# Side-chain replacements in a nanobody directed at Echinostoma caproni tektin

Target, tektin from Echinostoma caproni (possibly a single domain): MLKEMKLLEEVKRAKQASLKLAQTRLDGRQNRPYFENNDDAVQAGLLEELSGLTDSIDALDEQIEKSRYV

Starting binder, a 124-residue nanobody: QVQLVESVGGLVQPGDSLRLSCAASGPNFRLKMMAWFRQVPGKEREFVSHILIDVVTNYADSVEGRFTISRDSAKRTVYLQMNTLAPEDTAAYYCAAVSRVPQHYYRPEEYDSWGQGTLVTVSS

Modelled complex:
Amino acid sequence: MLKEMKLLEEVKRAKQASLKLAQTRLDGRQNRPYFENNDDAVQAGLLEELSGLTDSIDALDEQIEKSRYV
Amino acid sequence: QVQLVESVGGLVQPGDSLRLSCAASGPNFRLKMMAWFRQVPGKEREFVSHILIDVVTNYADSVEGRFTISRDSAKRTVYLQMNTLAPEDTAAYYCAAVSRVPQHYYRPEEYDSWGQGTLVTVSS
């Protein structure tokens, strides 16, 4: 169904944007000259967010593929 | 367990283009990140490009704007389109993969699976 697929694609795009933002935040933190162990909880949270977003996008891709006839 | 097989490289002239591919086979699990590295004899492997799932890409400064990484819809094959090749791009190119999101995607030790390498020679 074209409307259902379009909705799933819109949700996927939102998660892709979140993934790009989370990666940018992680990259920015790793370039700071004073990055110390006291930021480990924030670093771990960003990595968990990246991992969760990749899982969500993979699940959406599978759902979109199931909605196609090919 | 996961096997990575690069396409055959080649001998090309400066300014030419070449497309490498790397196909993953083995256990059916998701490779979250795939990457290309290259190595000139006598030097350490250096980062070229990576792709996180099929969304986030980054490139080494030396190749940005000339090389493009992409991935097929099944996320088992990664490609490296190399345009405007120069003699300094001559190297063995290696495909790498890992099933987690690495903290430092540019470090070879973050990757669990590696291809055998394929030689790209750009004549001078």

The site is largely helical. In the binder's CDR2, Leu52, Ile53, Val55 and Val56 surround target Leu19. Binder Arg30, Lys32 and Lys75 form salt bridges along an acidic stretch of the target comprising Asp55, Asp58, Asp61 and Glu62, while CDR3 meets target Gln30, Leu47, Leu50 and Ser51. Numbering is sequential along each chain and follows no antibody scheme.

All structures and binding effects are computed, not measured, and may be mistaken. Each step alters the working design, the best binder so far, and is compared with it.

## Step 1: I53F and H104F

Predicted binding is reduced with I53F and H104F. In the working design, Ile53 rests against target Leu19, Thr54 and Ile57, and His104 against target Gln30. The variant cannot be placed reliably, so contacts do not show which phenylalanine is unfavorable.

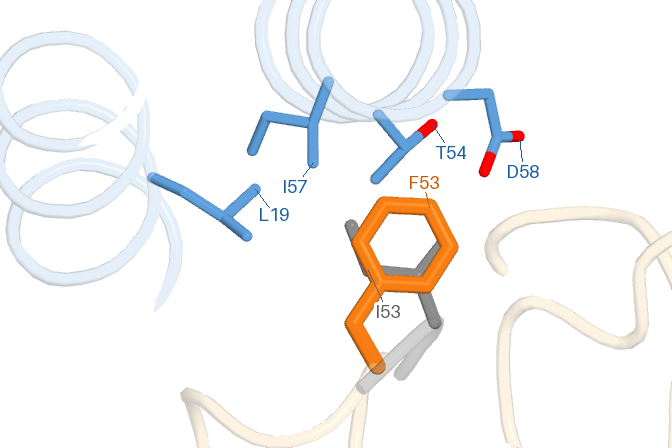
I53F beside target Leu19, Thr54, Ile57 and Asp58, with the old side chain gray, the new one orange and target residues blue. Each close-up shows one of several predicted models, with close polar atoms joined by dashes; the discussion ignores those that don't recur across predictions.

## Step 2: I53H and Q103G

I53H with Q103G sharply reduces predicted binding, and the pose is uncertain. Histidine brings polarity to a largely nonpolar contact. Glycine removes the side chain lying against target Leu47, and its flexibility may loosen the backbone hydrogen bond to target Gln30.

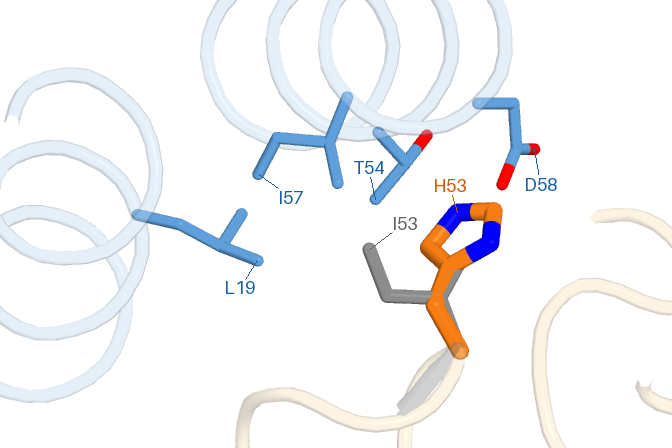
I53H, overlaid on the earlier pose, near target Leu19, Thr54, Ile57 and Asp58.

## Step 3: R30Y and V55I

The replacements R30Y and V55I reduce predicted binding. Tyrosine cannot reproduce arginine's salt bridges to target Asp58 and Glu62, and isoleucine adds bulk where valine meets target Gln16, Leu19 and Lys20. Without a dependable pose, both explanations are tentative.

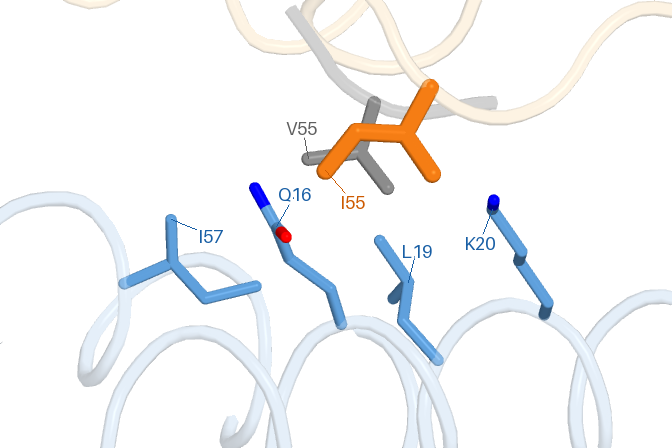
V55I beside target Gln16, Leu19, Lys20 and Ile57.

## Step 4: M33S and H104R

With M33S and H104R, predicted binding is greatly improved. Arg104 keeps the contact with target Gln30, and its long, positive side chain adds a salt bridge to Asp39 in a target loop. Neighboring binder Tyr105 now lies against target Gln23 and Asp27, hydrogen-bonding to the latter.

These gains plausibly explain the result. Neither methionine nor serine at binder position 33 contacts the target steadily, though an indirect contribution remains possible. Both replacements enter the working design.

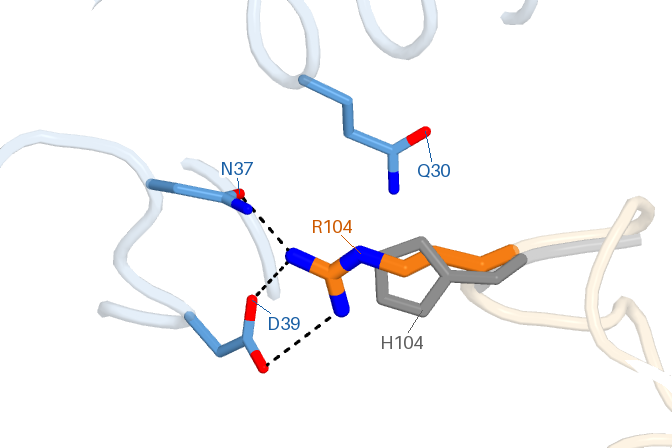
H104R beside target Gln30, Asn37 and Asp39.

## Step 5: L52H and Y105L

Predicted binding is strongly reduced by L52H with Y105L. No reliable pose emerges, but histidine may be too polar to replace leucine against target Leu19 and Thr54, and Leu105 lacks a hydroxyl to offer target Asp27.

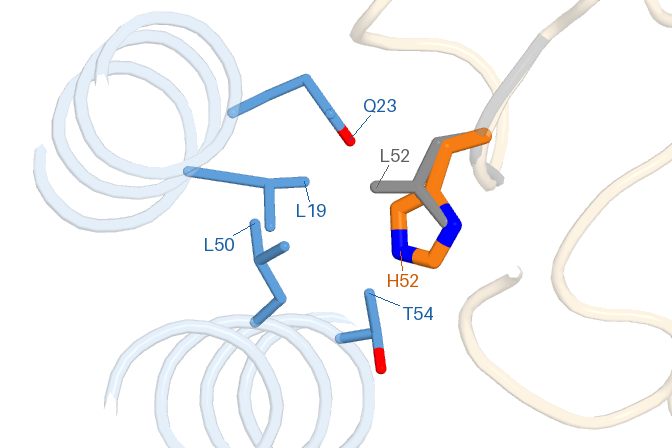
L52H, overlaid on the earlier pose, near target Leu19, Gln23, Leu50 and Thr54.

## Step 6: I53G and R104H

Together, I53G and R104H greatly reduce predicted binding. Glycine gives up the packing against target Leu19, Thr54 and Ile57, and binder Val55 also leaves Leu19. His104 loses the bridge to target Asp39 and only grazes Gln30. A new hydrogen bond from binder Asn58 to target Asp27 apparently cannot compensate.

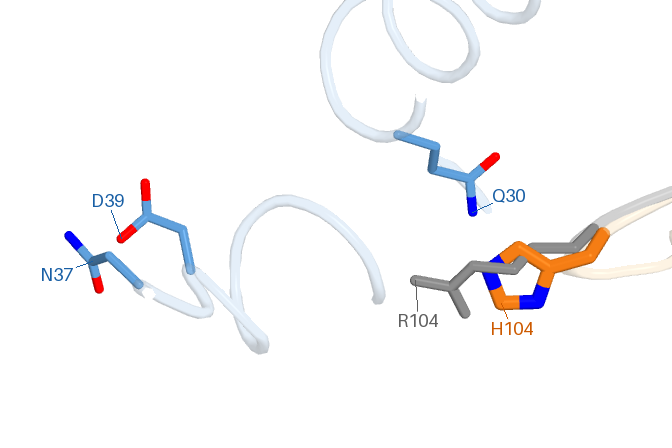
R104H beside target Gln30, Asn37 and Asp39.

## Step 7: R30K and I53Y

For R30K with I53Y, predicted binding is reduced. Lys30 still touches target Asp58 but lacks arginine's bridge to Glu62. Tyr53 exchanges target Leu19 for packing and a hydrogen bond with Asp58, which loses its bridge to binder Lys75. Other contacts shift in both directions, and the losses seem to outweigh the gains.

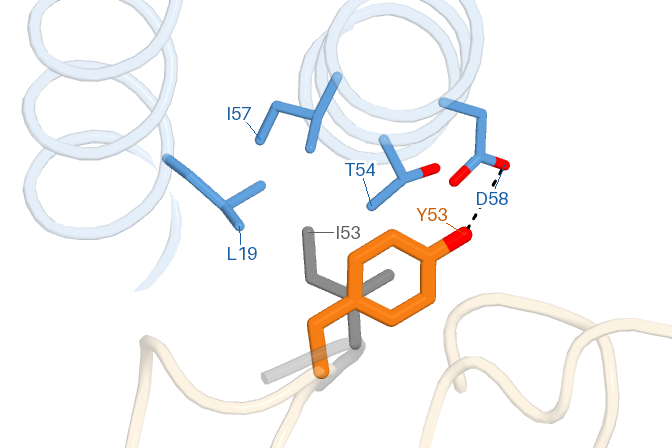
I53Y beside target Leu19, Thr54, Ile57 and Asp58.

## Step 8: I53L and Y105H

I53L and Y105H leave predicted binding much reduced. Leu53 retains target Thr54 and Ile57 but not Leu19. His105 only brushes target Gln23 and Asp27, perhaps being too short to make tyrosine's hydrogen bond. The bridge from binder Lys75 to target Asp58 also disappears.

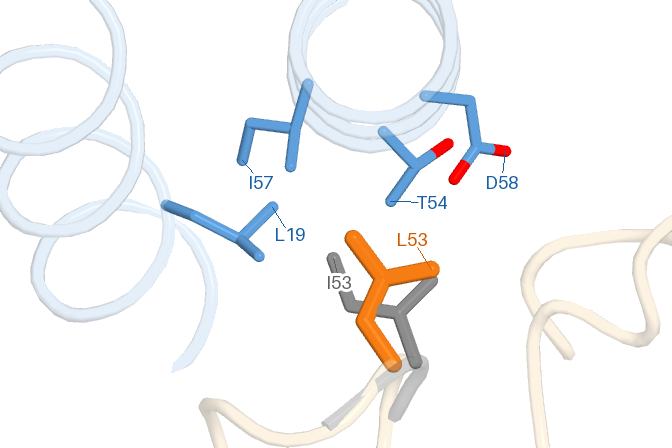
I53L beside target Leu19, Thr54, Ile57 and Asp58.

## Step 9: V56L and R104Y

Predicted binding is reduced when V56L accompanies R104Y. Like valine, Leu56 touches target Leu19, Lys20 and Gln23. Neutral Tyr104 keeps target Gln30 but forfeits the Asp39 salt bridge, and binder Tyr105 loses its hydrogen bond to target Asp27. These CDR3 losses are the likelier cause.

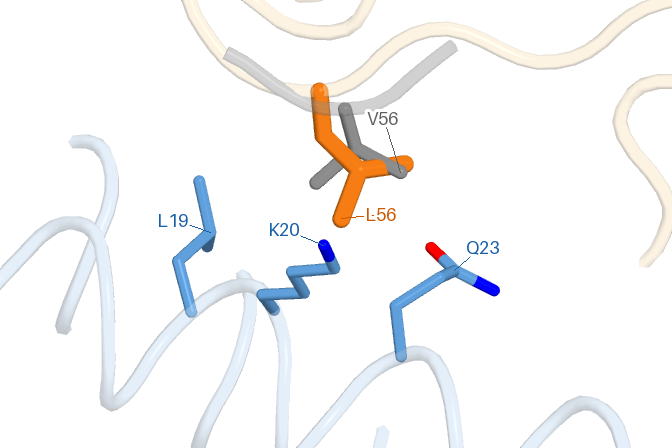
V56L beside target Leu19, Lys20 and Gln23.

## Step 10: V55Q and Y105E

Combining V55Q with Y105E sharply reduces predicted binding and leaves the pose unresolved. Glutamate would put a negative charge beside target Asp27, suggesting repulsion, while glutamine replaces a compact nonpolar contact with a longer, polar side chain.

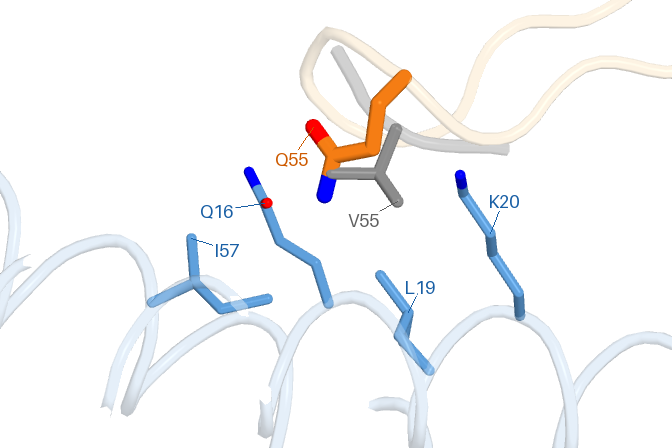
V55Q, overlaid on the earlier pose, near target Gln16, Leu19, Lys20 and Ile57.

## Step 11: R104K and Y105F

With R104K and Y105F, predicted binding is greatly reduced. Lys104 meets target Gln30 but, despite its charge, does not bridge to Asp39. Phe105 still rests on target Asp27, without the hydrogen bond or the Gln23 contact. A large loss from such conservative replacements suggests that arginine's guanidinium group, tyrosine's hydroxyl or both matter.

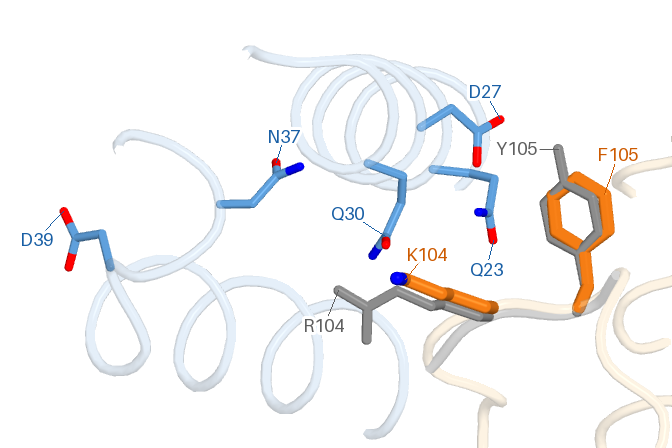
R104K and Y105F beside target Gln23, Asp27, Gln30, Asn37 and Asp39.

## Step 12: I53L and Q103K

Predicted binding is improved by I53L with Q103K. Lys103 preserves the backbone hydrogen bond to target Gln30 and the packing against Leu47, and turns glutamine's hydrogen bond with target Asp39 into a salt bridge. Lysine suits this spot because it combines a nonpolar stem with a positive tip.

As in step 8, Leu53 lacks the contact with target Leu19, and binder Lys75 loses target Asp58. The new bridge is therefore the likelier source of the gain, although neither replacement is tested alone. Both enter the working design.

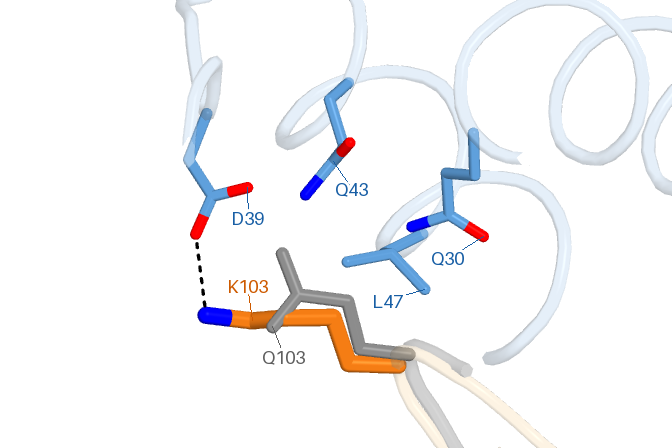
Q103K beside target Gln30, Asp39, Gln43 and Leu47.

## Step 13: L53F and R107F

L53F and R107F strongly reduce predicted binding. Phe53 touches target Thr54 and Ile57 as leucine does, and binder position 107 has no stable target contact before or after. Binder Lys75 loses its bridge to target Asp61, but the contacts otherwise leave this large drop unexplained.

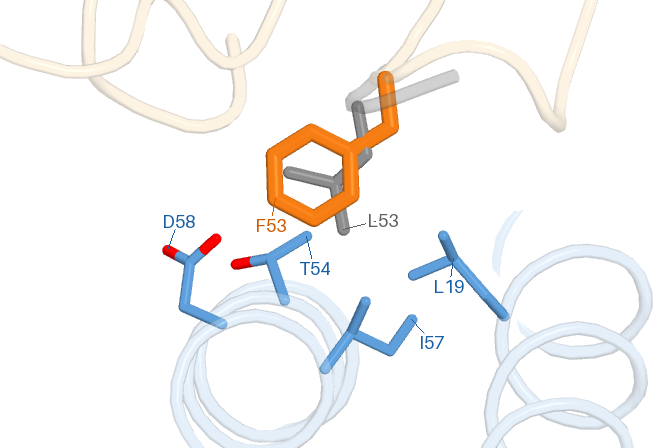
L53F beside target Leu19, Thr54, Ile57 and Asp58.

## Step 14: R104K and Y106H

After R104K and Y106H, predicted binding is much reduced, with no trustworthy pose. Binder Tyr106 only skims target Gln30, whereas Arg104 bridges to target Asp39. Lysine may again miss that bridge, though His106 could also disturb the loop.

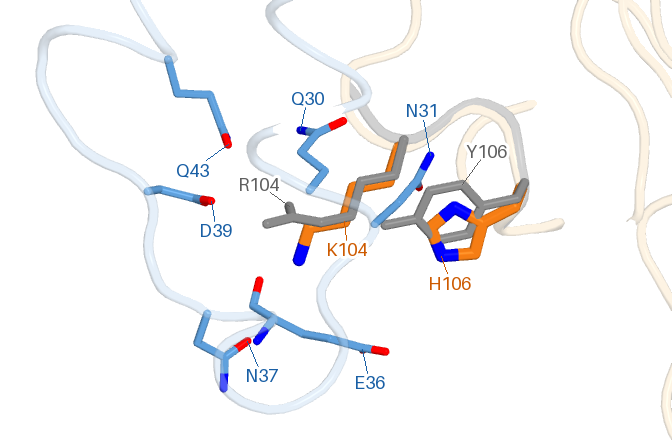
R104K and Y106H, overlaid on the earlier pose, near target residues including Gln30, Asn37 and Asp39.

## Step 15: K32L and N58F

Predicted binding is sharply reduced with K32L and N58F. In the working design, Lys32 hydrogen-bonds to target Thr54 and bridges to Asp55, while Asn58 hydrogen-bonds to target Asp27. Neither nonpolar side chain can make these bonds, a plausible cause, although the variant's placement is uncertain.

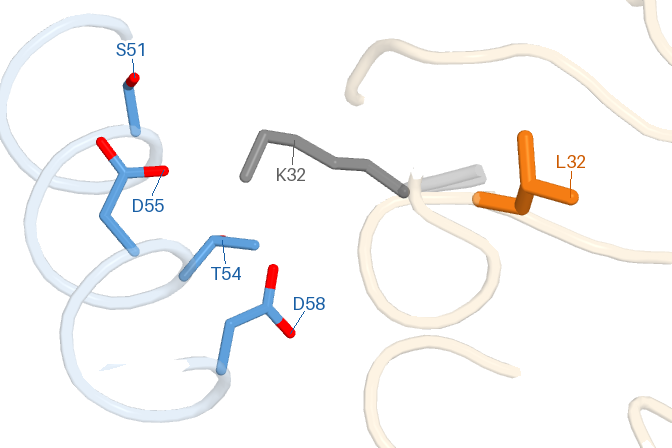
K32L beside target Ser51, Thr54, Asp55 and Asp58.

## Step 16: V55T and R104N

The pair V55T and R104N greatly reduces predicted binding. Threonine, close to valine in shape, retains target Gln16, Leu19 and Lys20. Short, neutral Asn104 scarcely reaches target Gln30 and makes no bridge to Asp39, which is probably the greater cost.

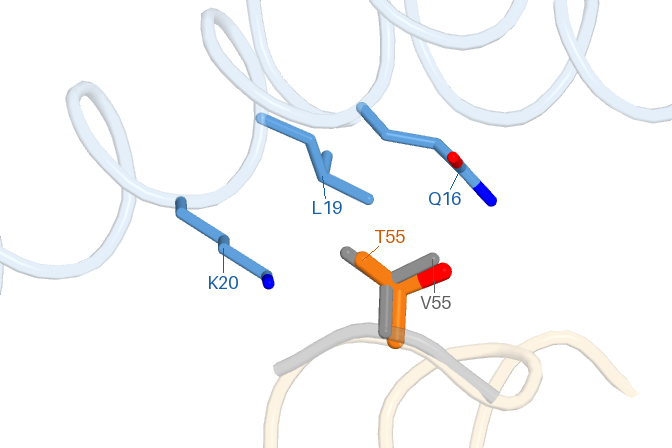
V55T beside target Gln16, Leu19 and Lys20.

## Step 17: L53N and R104Y

With L53N and R104Y, predicted binding is strongly reduced. Asn53 keeps target Ile57 but trades Thr54 packing for a hydrogen bond to Asp58. Tyr104 rests on target Gln30 without bridging to Asp39. Binder Asp54 gains a hydrogen bond to target Gln16, while binder Val55 loses target Leu19. The added bonds appear insufficient to offset the lost packing and charge pairing.

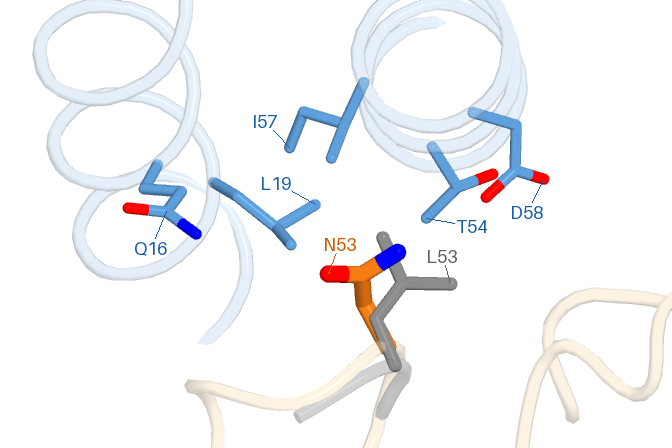
L53N beside target Gln16, Leu19, Thr54, Ile57 and Asp58.

## The design carrying M33S, I53L, Q103K and H104R

The best design overall, from step 12: QVQLVESVGGLVQPGDSLRLSCAASGPNFRLKSMAWFRQVPGKEREFVSHILLDVVTNYADSVEGRFTISRDSAKRTVYLQMNTLAPEDTAAYYCAAVSRVPKRYYRPEEYDSWGQGTLVTVSS

Its predicted binding is greatly improved over the start, and its interface is modelled with moderate confidence.

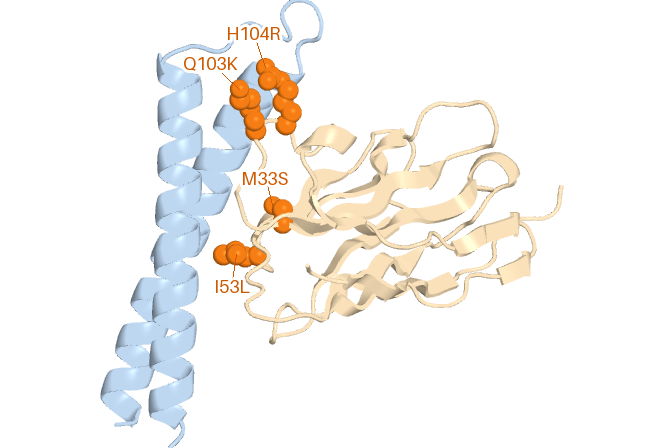
The final complex, with the target pale blue, the binder pale orange and side chains that differ from the start as orange spheres.

The predictions favor positive side chains facing the target's aspartates: binder Lys103 and Arg104 at Asp39, Lys32 at Asp55, and framework Lys75 at Asp61. They also favor hydrogen-bond donors, binder Tyr105 and Asn58, at target Asp27. Aliphatic residues at binder positions 52, 53, 55 and 56 cover the patch around target Leu19, Thr54 and Ile57, and binder Val101 covers target Leu50.

Because every step pairs replacements, preferences at single positions remain inferences. On that basis, the predictions argue against replacing binder Arg104, even with lysine, or Tyr105, even with phenylalanine. They also disfavor aromatic, polar or glycine residues at binder position 53, polar residues at 52 and 55, and nonpolar residues at 32 and 58 together.